# Reading a minibinder's interface with a CHRD domain protein

The target is a CHRD domain-containing protein from Cytophagales, and the sequence may represent just one domain. The site spans several strands, neighbouring loops and a short helical stretch.

Target: MKRFSTMLLLAGLIATTACNNDDKDNTPTVMQASATLNGSQEVPANSSAATGTMTGTYDKGTRTLTYTVTYQGFTPAAGHIHQAAPGQNGGVIVPFSSVASSPIKGSATLTEADAASLMAGNTYVNLHSSTYPNGEIRGNITLK

Starting binder, 89 residues: SFEGMSLEEQLEHIELMQVAIEAEKNELEQVMEEAEALAEKIKSGEGTEEDREQLAKKIELIKLMEKEIEEMEMKLMQMIRDYQRSLQQ

Predicted complex (target, then binder):
């Protein structure tokens, strides 16, 4: 005869104990994000006198980064958050829709891979200009 | 609009928009290359769930950047028309 299904009962018990209460039962931690932006952090480095600052928060539970970027001493043409280690260049992970006014404000939900890069200190803010099309000022993002 | 700007200032704004568009196009090319590499990894059977999430995000980013570039190009065309109108005054 078939059966039975006592194995399914055990699987059901495991699922009941594991799955139903809270998919995000890891305690989410909101961390403080910051970066100091300057030309010496560009790759290759430059001697621009322009400066900037990024501040924000990172919610590990939702993988959401919020940011406020200020800049002074130049006119940016474009800006982004990129993925690469300090001293390396990498691709965009968060575009800024406007850099015309300081401050630049926004938020982004990160993939698991980009969040891991942020947590590892391998993301940076970059602002481009006519004088420095590949970047006038750059700053590595750190979390605390 | 270029209201109250000299012709020289108008040209500076046009140049800045051109630089912005070129920067975004270069960055879009980079994201498209990264997406293609992930797609090939997944197609070969070597992709992880993390790779699939990353590819989906890069596709969304590509669409966003394409839309933003198109909007910037339309704005640049309007800026050029406004500059040409100022030359006729």
């Amino acid at each position: 005869m078939k059966r039975f299904s006592t194995m399914l009962l055990l699987a059901g018990l495991i699922a009941t104990t594991a799955c139903n209460n809270d998919d995000k039962d890891n305690t989410p931690t909101v961390m403080q994000a910051s970066a100091t932006l300057n030309g010496s952090q560009e790759v290759p480095a430059n001697s621009s006198a322009a400066t900037g600052t990024m501040t924000g928060t990172y919610d590990k539970g939702t993988r959401t980064l919020t940011y406020t970027v200020t800049y002074q001493g130049f006119t940016p043409a474009a800006g982004h958050i990129h993925q690469a280690a300090p001293g390396q260049n990498g691709g965009v992970i968060v575009p800024f829709s406007s850099v015309a006014s300081s401050p630049i404000k926004g938020s982004a939900t990160l993939t698991e891979a980009d969040a891991a890069s942020l947590m590892a200190g391998n993301t940076y803010v970059n602002l481009h200009s006519s004088t420095y099309p590949n970047g006038e000022i750059r700053g590595n993002i750190t979390l605390k | 609009s270029f209201e109250g700007m000299s012709l020289e200032e108008q040209l500076e704004h046009i140049e800045l928009m051109q630089v912005a568009i070129e920067a975004e196009k270069n960055e879009l090319e980079q994201v498209m290359e990264e997406a293609e590499a992930l797609a090939e990894k997944i197609k070969s059977g070597e992709g992880t769930e993390e790779d699939r999430e990353q590819l989906a995000k890069k596709i969304e980013l590509i669409k966003l950047m394409e839309k933003e570039i198109e909007e910037m190009e339309m704005k640049l065309m309007q800026m050029i028309r406004d500059y040409q109108r100022s030359l006729q005054q």

Nothing here is measured: structures and binding effects alike are computational predictions. Each trial edits the working design, the best binder so far, and is judged against it.

## The binder's N-terminus and the target's His80 region

Problem: Is there any predicted binding benefit from serine 1 to aspartate?

Solution: None, it is a liability. Neither residue keeps steady contact with the target, so local contacts do not explain the loss.

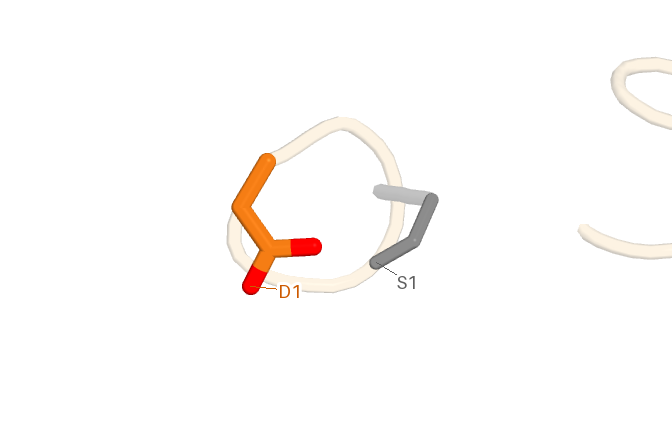
Serine 1 to aspartate, overlaid with no target residue nearby; close-ups show old side chains gray, new ones orange and target residues blue. These views use one predicted model apiece and draw its polar contacts as dashes; the discussion ignores those that don't recur across predictions.

Problem: Is glutamate 27 to methionine bad news for binding?

Solution: Yes, predicted binding suffers badly. Glu27 rests against target His80 and Val92, whereas Met27, in a different pose, only grazes the target around Ala77 and Phe96. A carboxylate may suit the histidine's polar ring better.

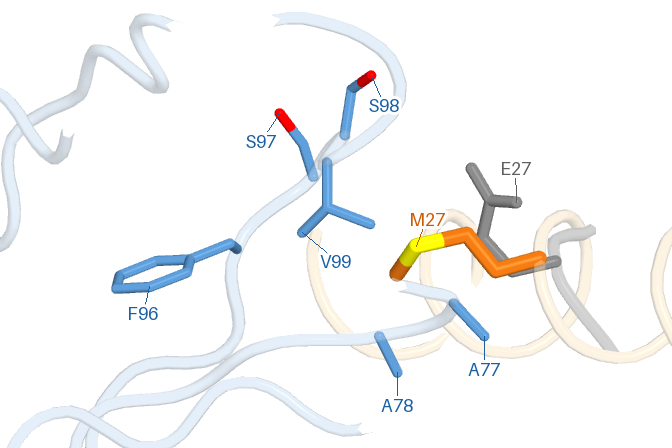
Glutamate 27 to methionine, overlaid on the new pose near target Ala77, Ala78 and Phe96.

Problem: Do glutamate 27 to serine and leucine 61 to valine together hurt binding?

Solution: Yes, severely in the prediction. Ser27 only brushes target His80, Val92 and His128. Leu61 lies against target Val92, Ile93 and Pro95, which Val61 hardly reaches. Either shortened side chain could be responsible.

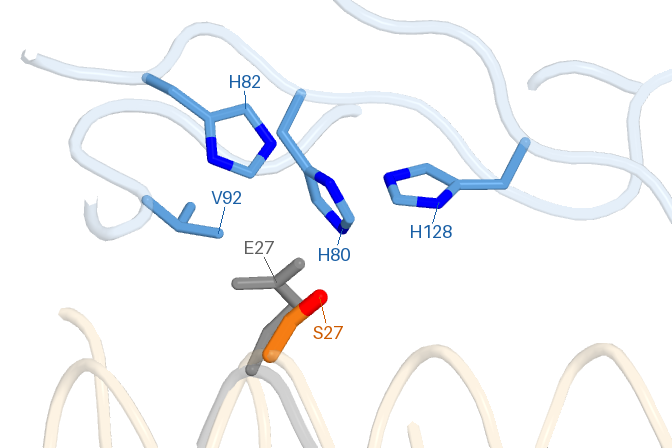
Glutamate 27 to serine, with target His80, Val92 and His128.

## The target's Thr111 patch and the binder's first helix

Problem: With glutamine 54 to glutamate, would the binder lose grip?

Solution: Yes, its modelled grip loosens sharply, and no reliable pose emerges. Gln54 hydrogen-bonds to target Thr111 and Asp114. Glutamate probably suffers by replacing a hydrogen-bond donor with negative charge beside that aspartate.

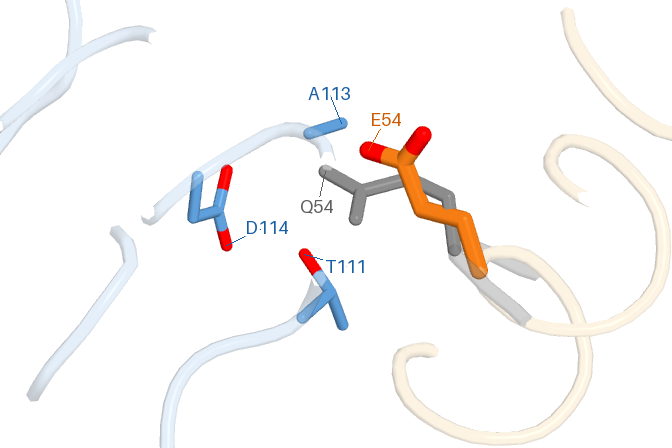
Glutamine 54 to glutamate on the earlier pose, with target Thr111 and Asp114.

Problem: Up, down or flat: how does binding respond to valine 19 to tyrosine with valine 31 to phenylalanine?

Solution: Far down, the prediction says. Val19 sits against target Ala77 and Ser130, while Val31 skims target Val92. The variant cannot be placed confidently, perhaps because one or both rings crowd the interface.

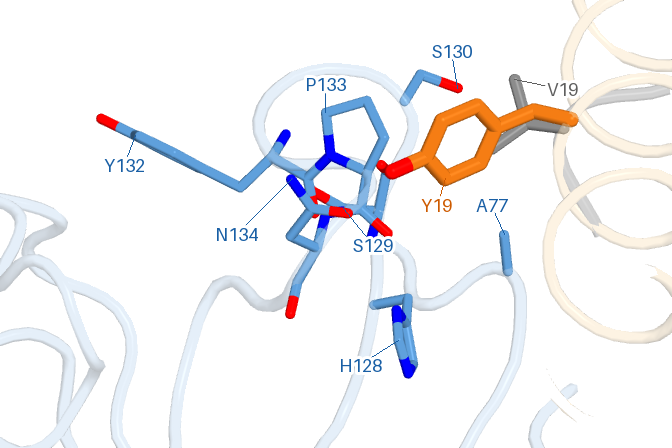
Valine 19 to tyrosine on the earlier pose, with target Ala77, Ser130 and Pro133.

Problem: Does binding rise after lysine 57 to asparagine?

Solution: No, predicted binding falls steeply, leaving the pose uncertain. Lys57 lies against target Thr111, and asparagine may be too short to keep that contact.

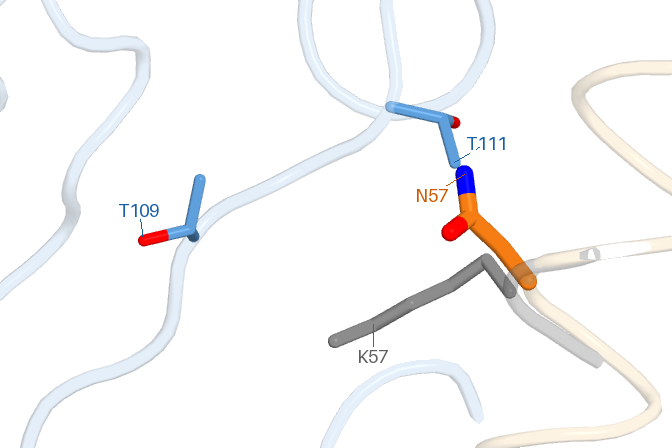
Lysine 57 to asparagine, with target Thr109 and Thr111.

Problem: Is there any benefit from glutamate 24 to valine with glutamate 33 to glutamine?

Solution: No predicted benefit, no harm, so neither is kept. Val24 still touches target His80 but gives up Glu24's hydrogen bond. The pose shifts and binder Glu27 bonds to that histidine instead, possibly compensating. Position 33 has no steady contact either way.

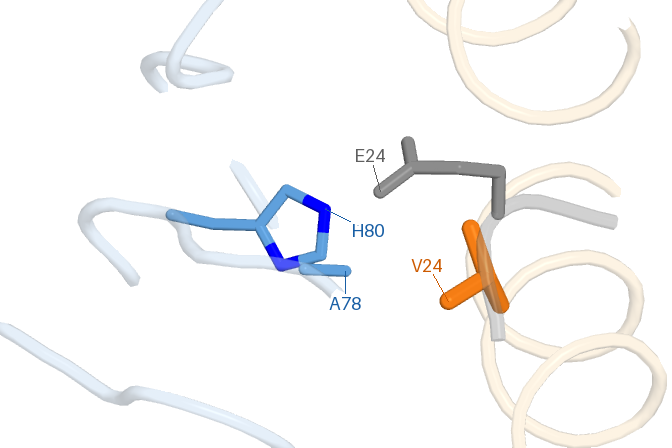
Glutamate 24 to valine, with target Ala78 and His80.

## Along both binder helices

Problem: Is glutamate 50 to phenylalanine with glutamate 68 to tryptophan bad news?

Solution: Yes, computed binding suffers greatly, with no dependable pose. Glu50 sits near the like charge of target Glu112 but hydrogen-bonds to target Ala113's backbone, which a phenylalanine side chain cannot do. Glu68 only grazes target Pro95. Lost bonding or added bulk could be the cause.

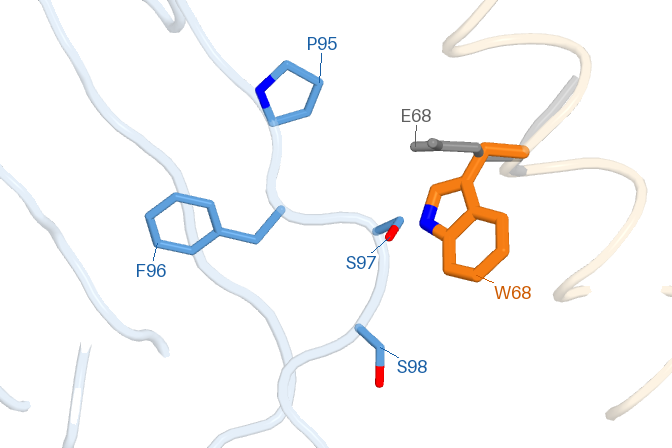
Glutamate 68 to tryptophan on the earlier pose, with target Pro95, Phe96 and Ser97.

Problem: Do leucine 16 to valine and glutamine 54 to histidine hurt binding?

Solution: Yes, predicted binding drops heavily, and the placement is unclear. Leu16 leans on target Thr75 and Ala77. Valine has less reach, and histidine may not reproduce Gln54's bonds to target Thr111 and Asp114.

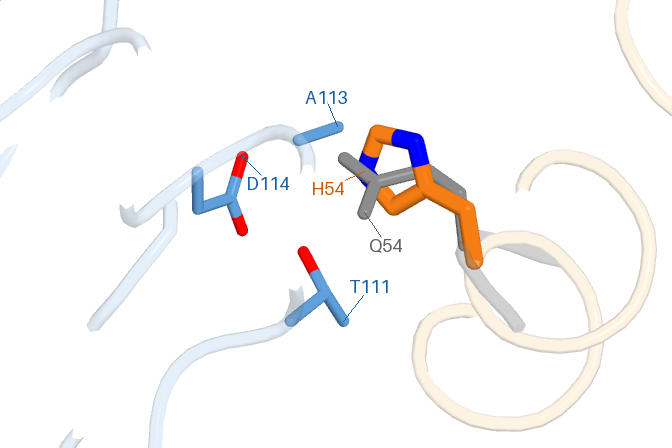
Glutamine 54 to histidine on the earlier pose, with target Thr111 and Asp114.

Problem: Would leucine 16 to asparagine cost the binder grip?

Solution: Yes, its expected grip loosens greatly. Asn16 meets target Ser130 instead of Thr75 and Ala77, while binder Val19 and Glu24 lose packing on target Ala77 and His80, respectively. Leucine's long nonpolar side chain may help seat the helix.

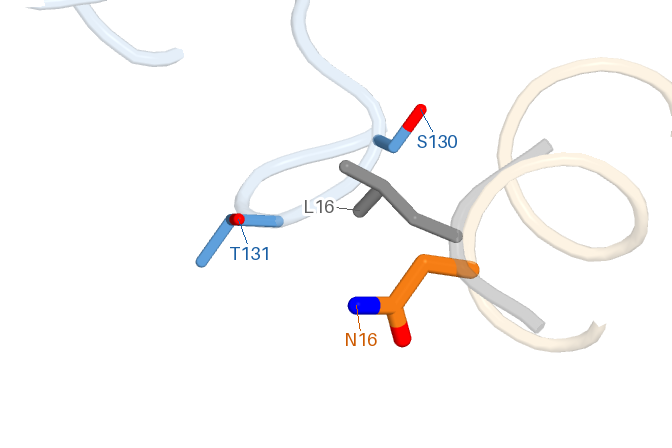
Leucine 16 to asparagine, overlaid on the new pose with target Ser130 and Thr131.

Problem: Up, down or flat for leucine 16 to alanine with glutamate 53 to aspartate?

Solution: Sharply down in the model, with no trustworthy pose. Alanine removes most of Leu16's packing surface. Glu53 forms a salt bridge with target Arg63 and a hydrogen bond to target Glu112's backbone; aspartate keeps the charge but may fall short.

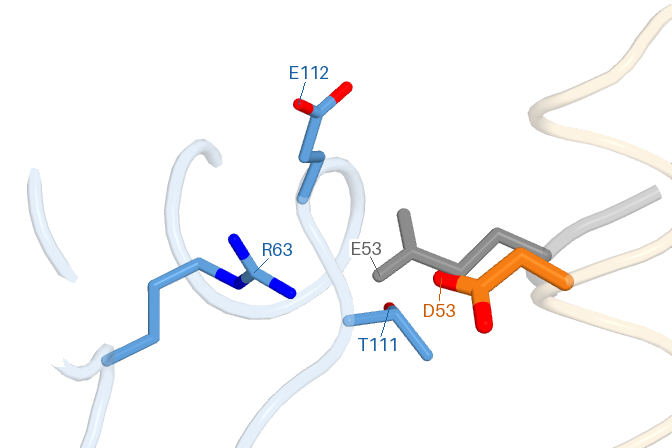
Glutamate 53 to aspartate, with target Arg63, Thr111 and Glu112.

Problem: Does binding rise after valine 19 to leucine with leucine 61 to phenylalanine?

Solution: No, it is predicted to plunge, and the pose is unresolved. Both edits enlarge nonpolar residues already touching the target. Phe61 may fit poorly against target Val92, Ile93 and Pro95, though Leu19 could equally be at fault.

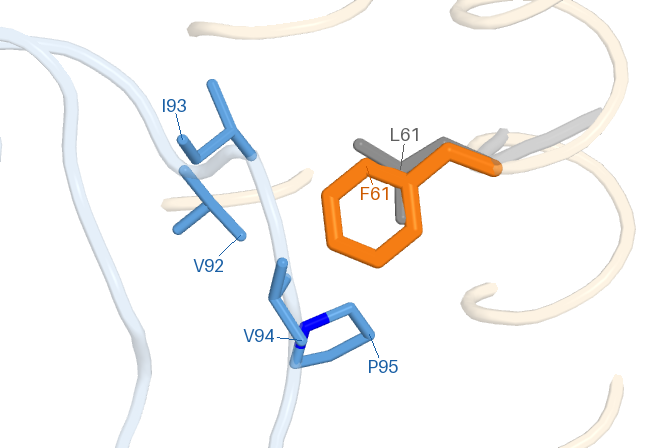
Leucine 61 to phenylalanine on the earlier pose, with target Val92, Ile93 and Pro95.

Problem: Is anything gained from glutamine 30 to arginine with glutamate 53 to glutamine?

Solution: No, the pair is a major predicted liability. Arg30 adds target Gly90 to the existing Gly91 contact, but neutral Gln53 loses the salt bridge to target Arg63 and only brushes Thr111 and Glu112. That loss is a plausible cause, though not isolated.

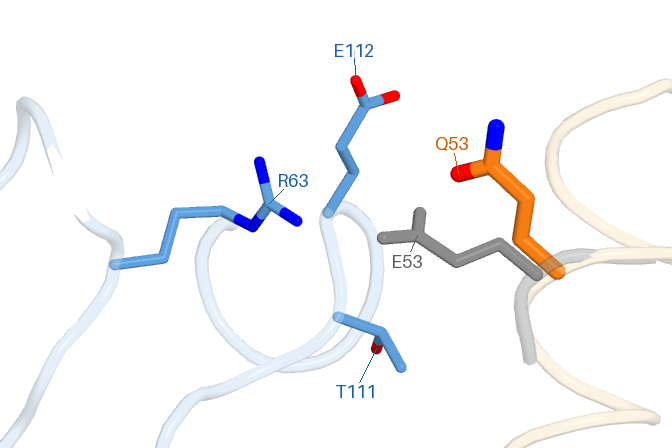
Glutamate 53 to glutamine, with target Arg63, Thr111 and Glu112.

## Around the target's Ala77, loops and Pro95

Problem: Is methionine 17 to tyrosine with glutamate 24 to valine bad news?

Solution: No, good news: predicted binding rises, and both edits enter the working design. Met17 has no steady contact, whereas Tyr17 settles against target Ala77. Val24 again touches target His80 without hydrogen bonding. The pose shifts, moving binder Leu16 to target Ser130 and binder Val19 to target Pro133. The earlier Val24 pair shifts similarly without benefit, which points to the tyrosine, although it is never tried alone.

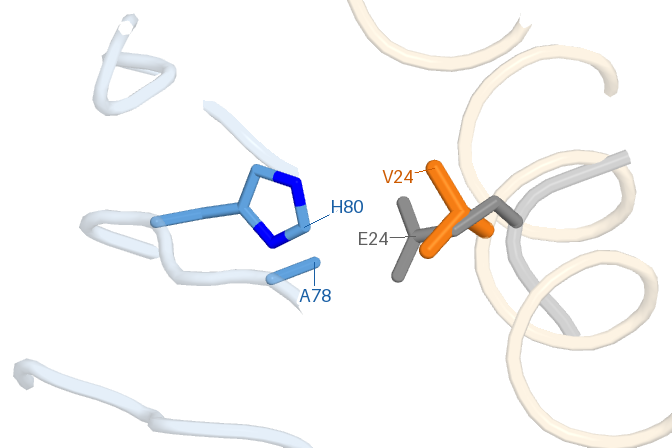
Glutamate 24 to valine, overlaid on the new pose with target Ala78 and His80.

Problem: Do glutamine 30 to asparagine and alanine 56 to methionine hurt binding?

Solution: Yes, greatly, according to the model. Asn30 loses Gln30's faint touch on target Gly90 and Gly91, and position 56 makes no steady contact before or after. So small a contact change hardly explains the drop.

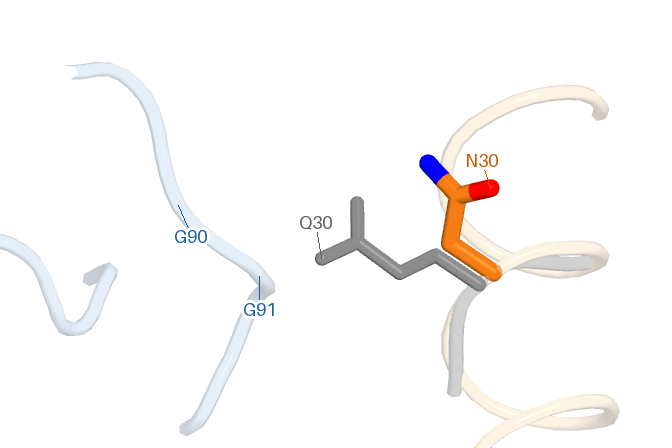
Glutamine 30 to asparagine, with target Gly90 and Gly91.

Problem: With valine 19 to asparagine, would the binder lose grip?

Solution: No, its predicted grip tightens, and Asn19 joins the working design. Both residues rest on target Pro133, so the contacts leave the gain unexplained. A compact polar group may suit this loop.

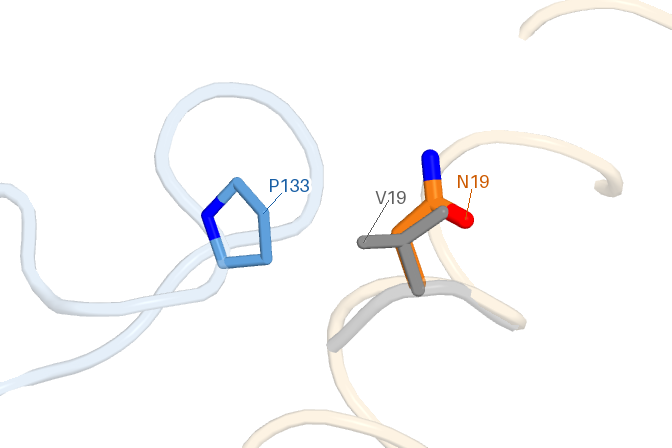
Valine 19 to asparagine, with target Pro133.

Problem: Up, down or flat for leucine 64 to alanine?

Solution: Flat in the prediction, so Leu64 stays. Alanine still meets target Pro95, suggesting that the extra bulk adds little.

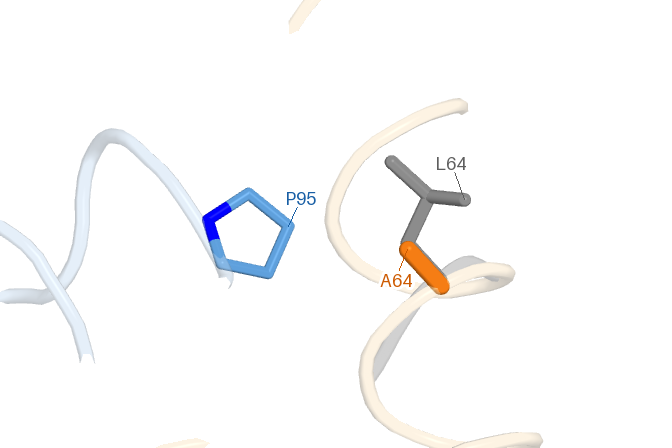
Leucine 64 to alanine, with target Pro95.

## The whole interface

The best design carries Tyr17, Asn19 and Val24. It is predicted to bind far better than the starting binder, with a confidently modelled interface.

Final binder: SFEGMSLEEQLEHIELYQNAIEAVKNELEQVMEEAEALAEKIKSGEGTEEDREQLAKKIELIKLMEKEIEEMEMKLMQMIRDYQRSLQQ

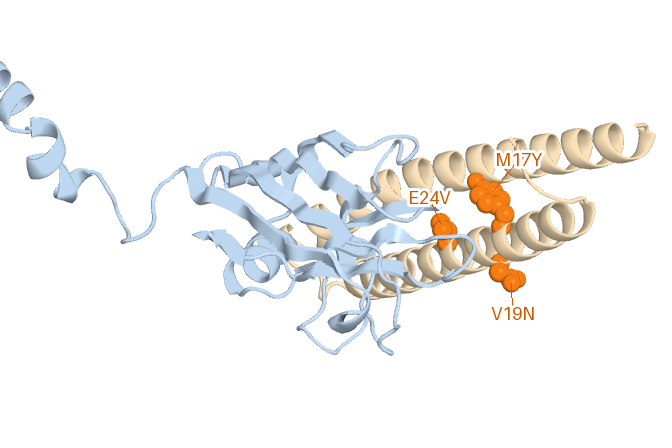
The final complex, with the target pale blue, the binder pale orange and changed side chains as orange spheres.

On the binder's first helix, the predictions favor leucine at 16 by target Ser130, tyrosine at 17 on Ala77 and asparagine at 19 against Pro133. Valine serves at 24, with Glu27 hydrogen-bonding to target His80 and His128.

On the second helix, they favor long polar side chains: Glu53 for target Arg63, Gln54 for Thr111 and Asp114, and Lys57 for Thr111 and the Thr109 backbone. Leu61 covers the target's nonpolar Val92, Ile93 and Pro95, while position 64 tolerates alanine. Binder Glu50 and Glu68 add hydrogen bonds to target Ala113's backbone and His80, respectively.

The predictions argue against negative charge at binder position 54, asparagine at 16 or 57, and methionine at 27. Less certainly, because the evidence comes from paired edits, they discourage shortening or neutralizing Glu53, resizing Leu61 and enlarging position 19.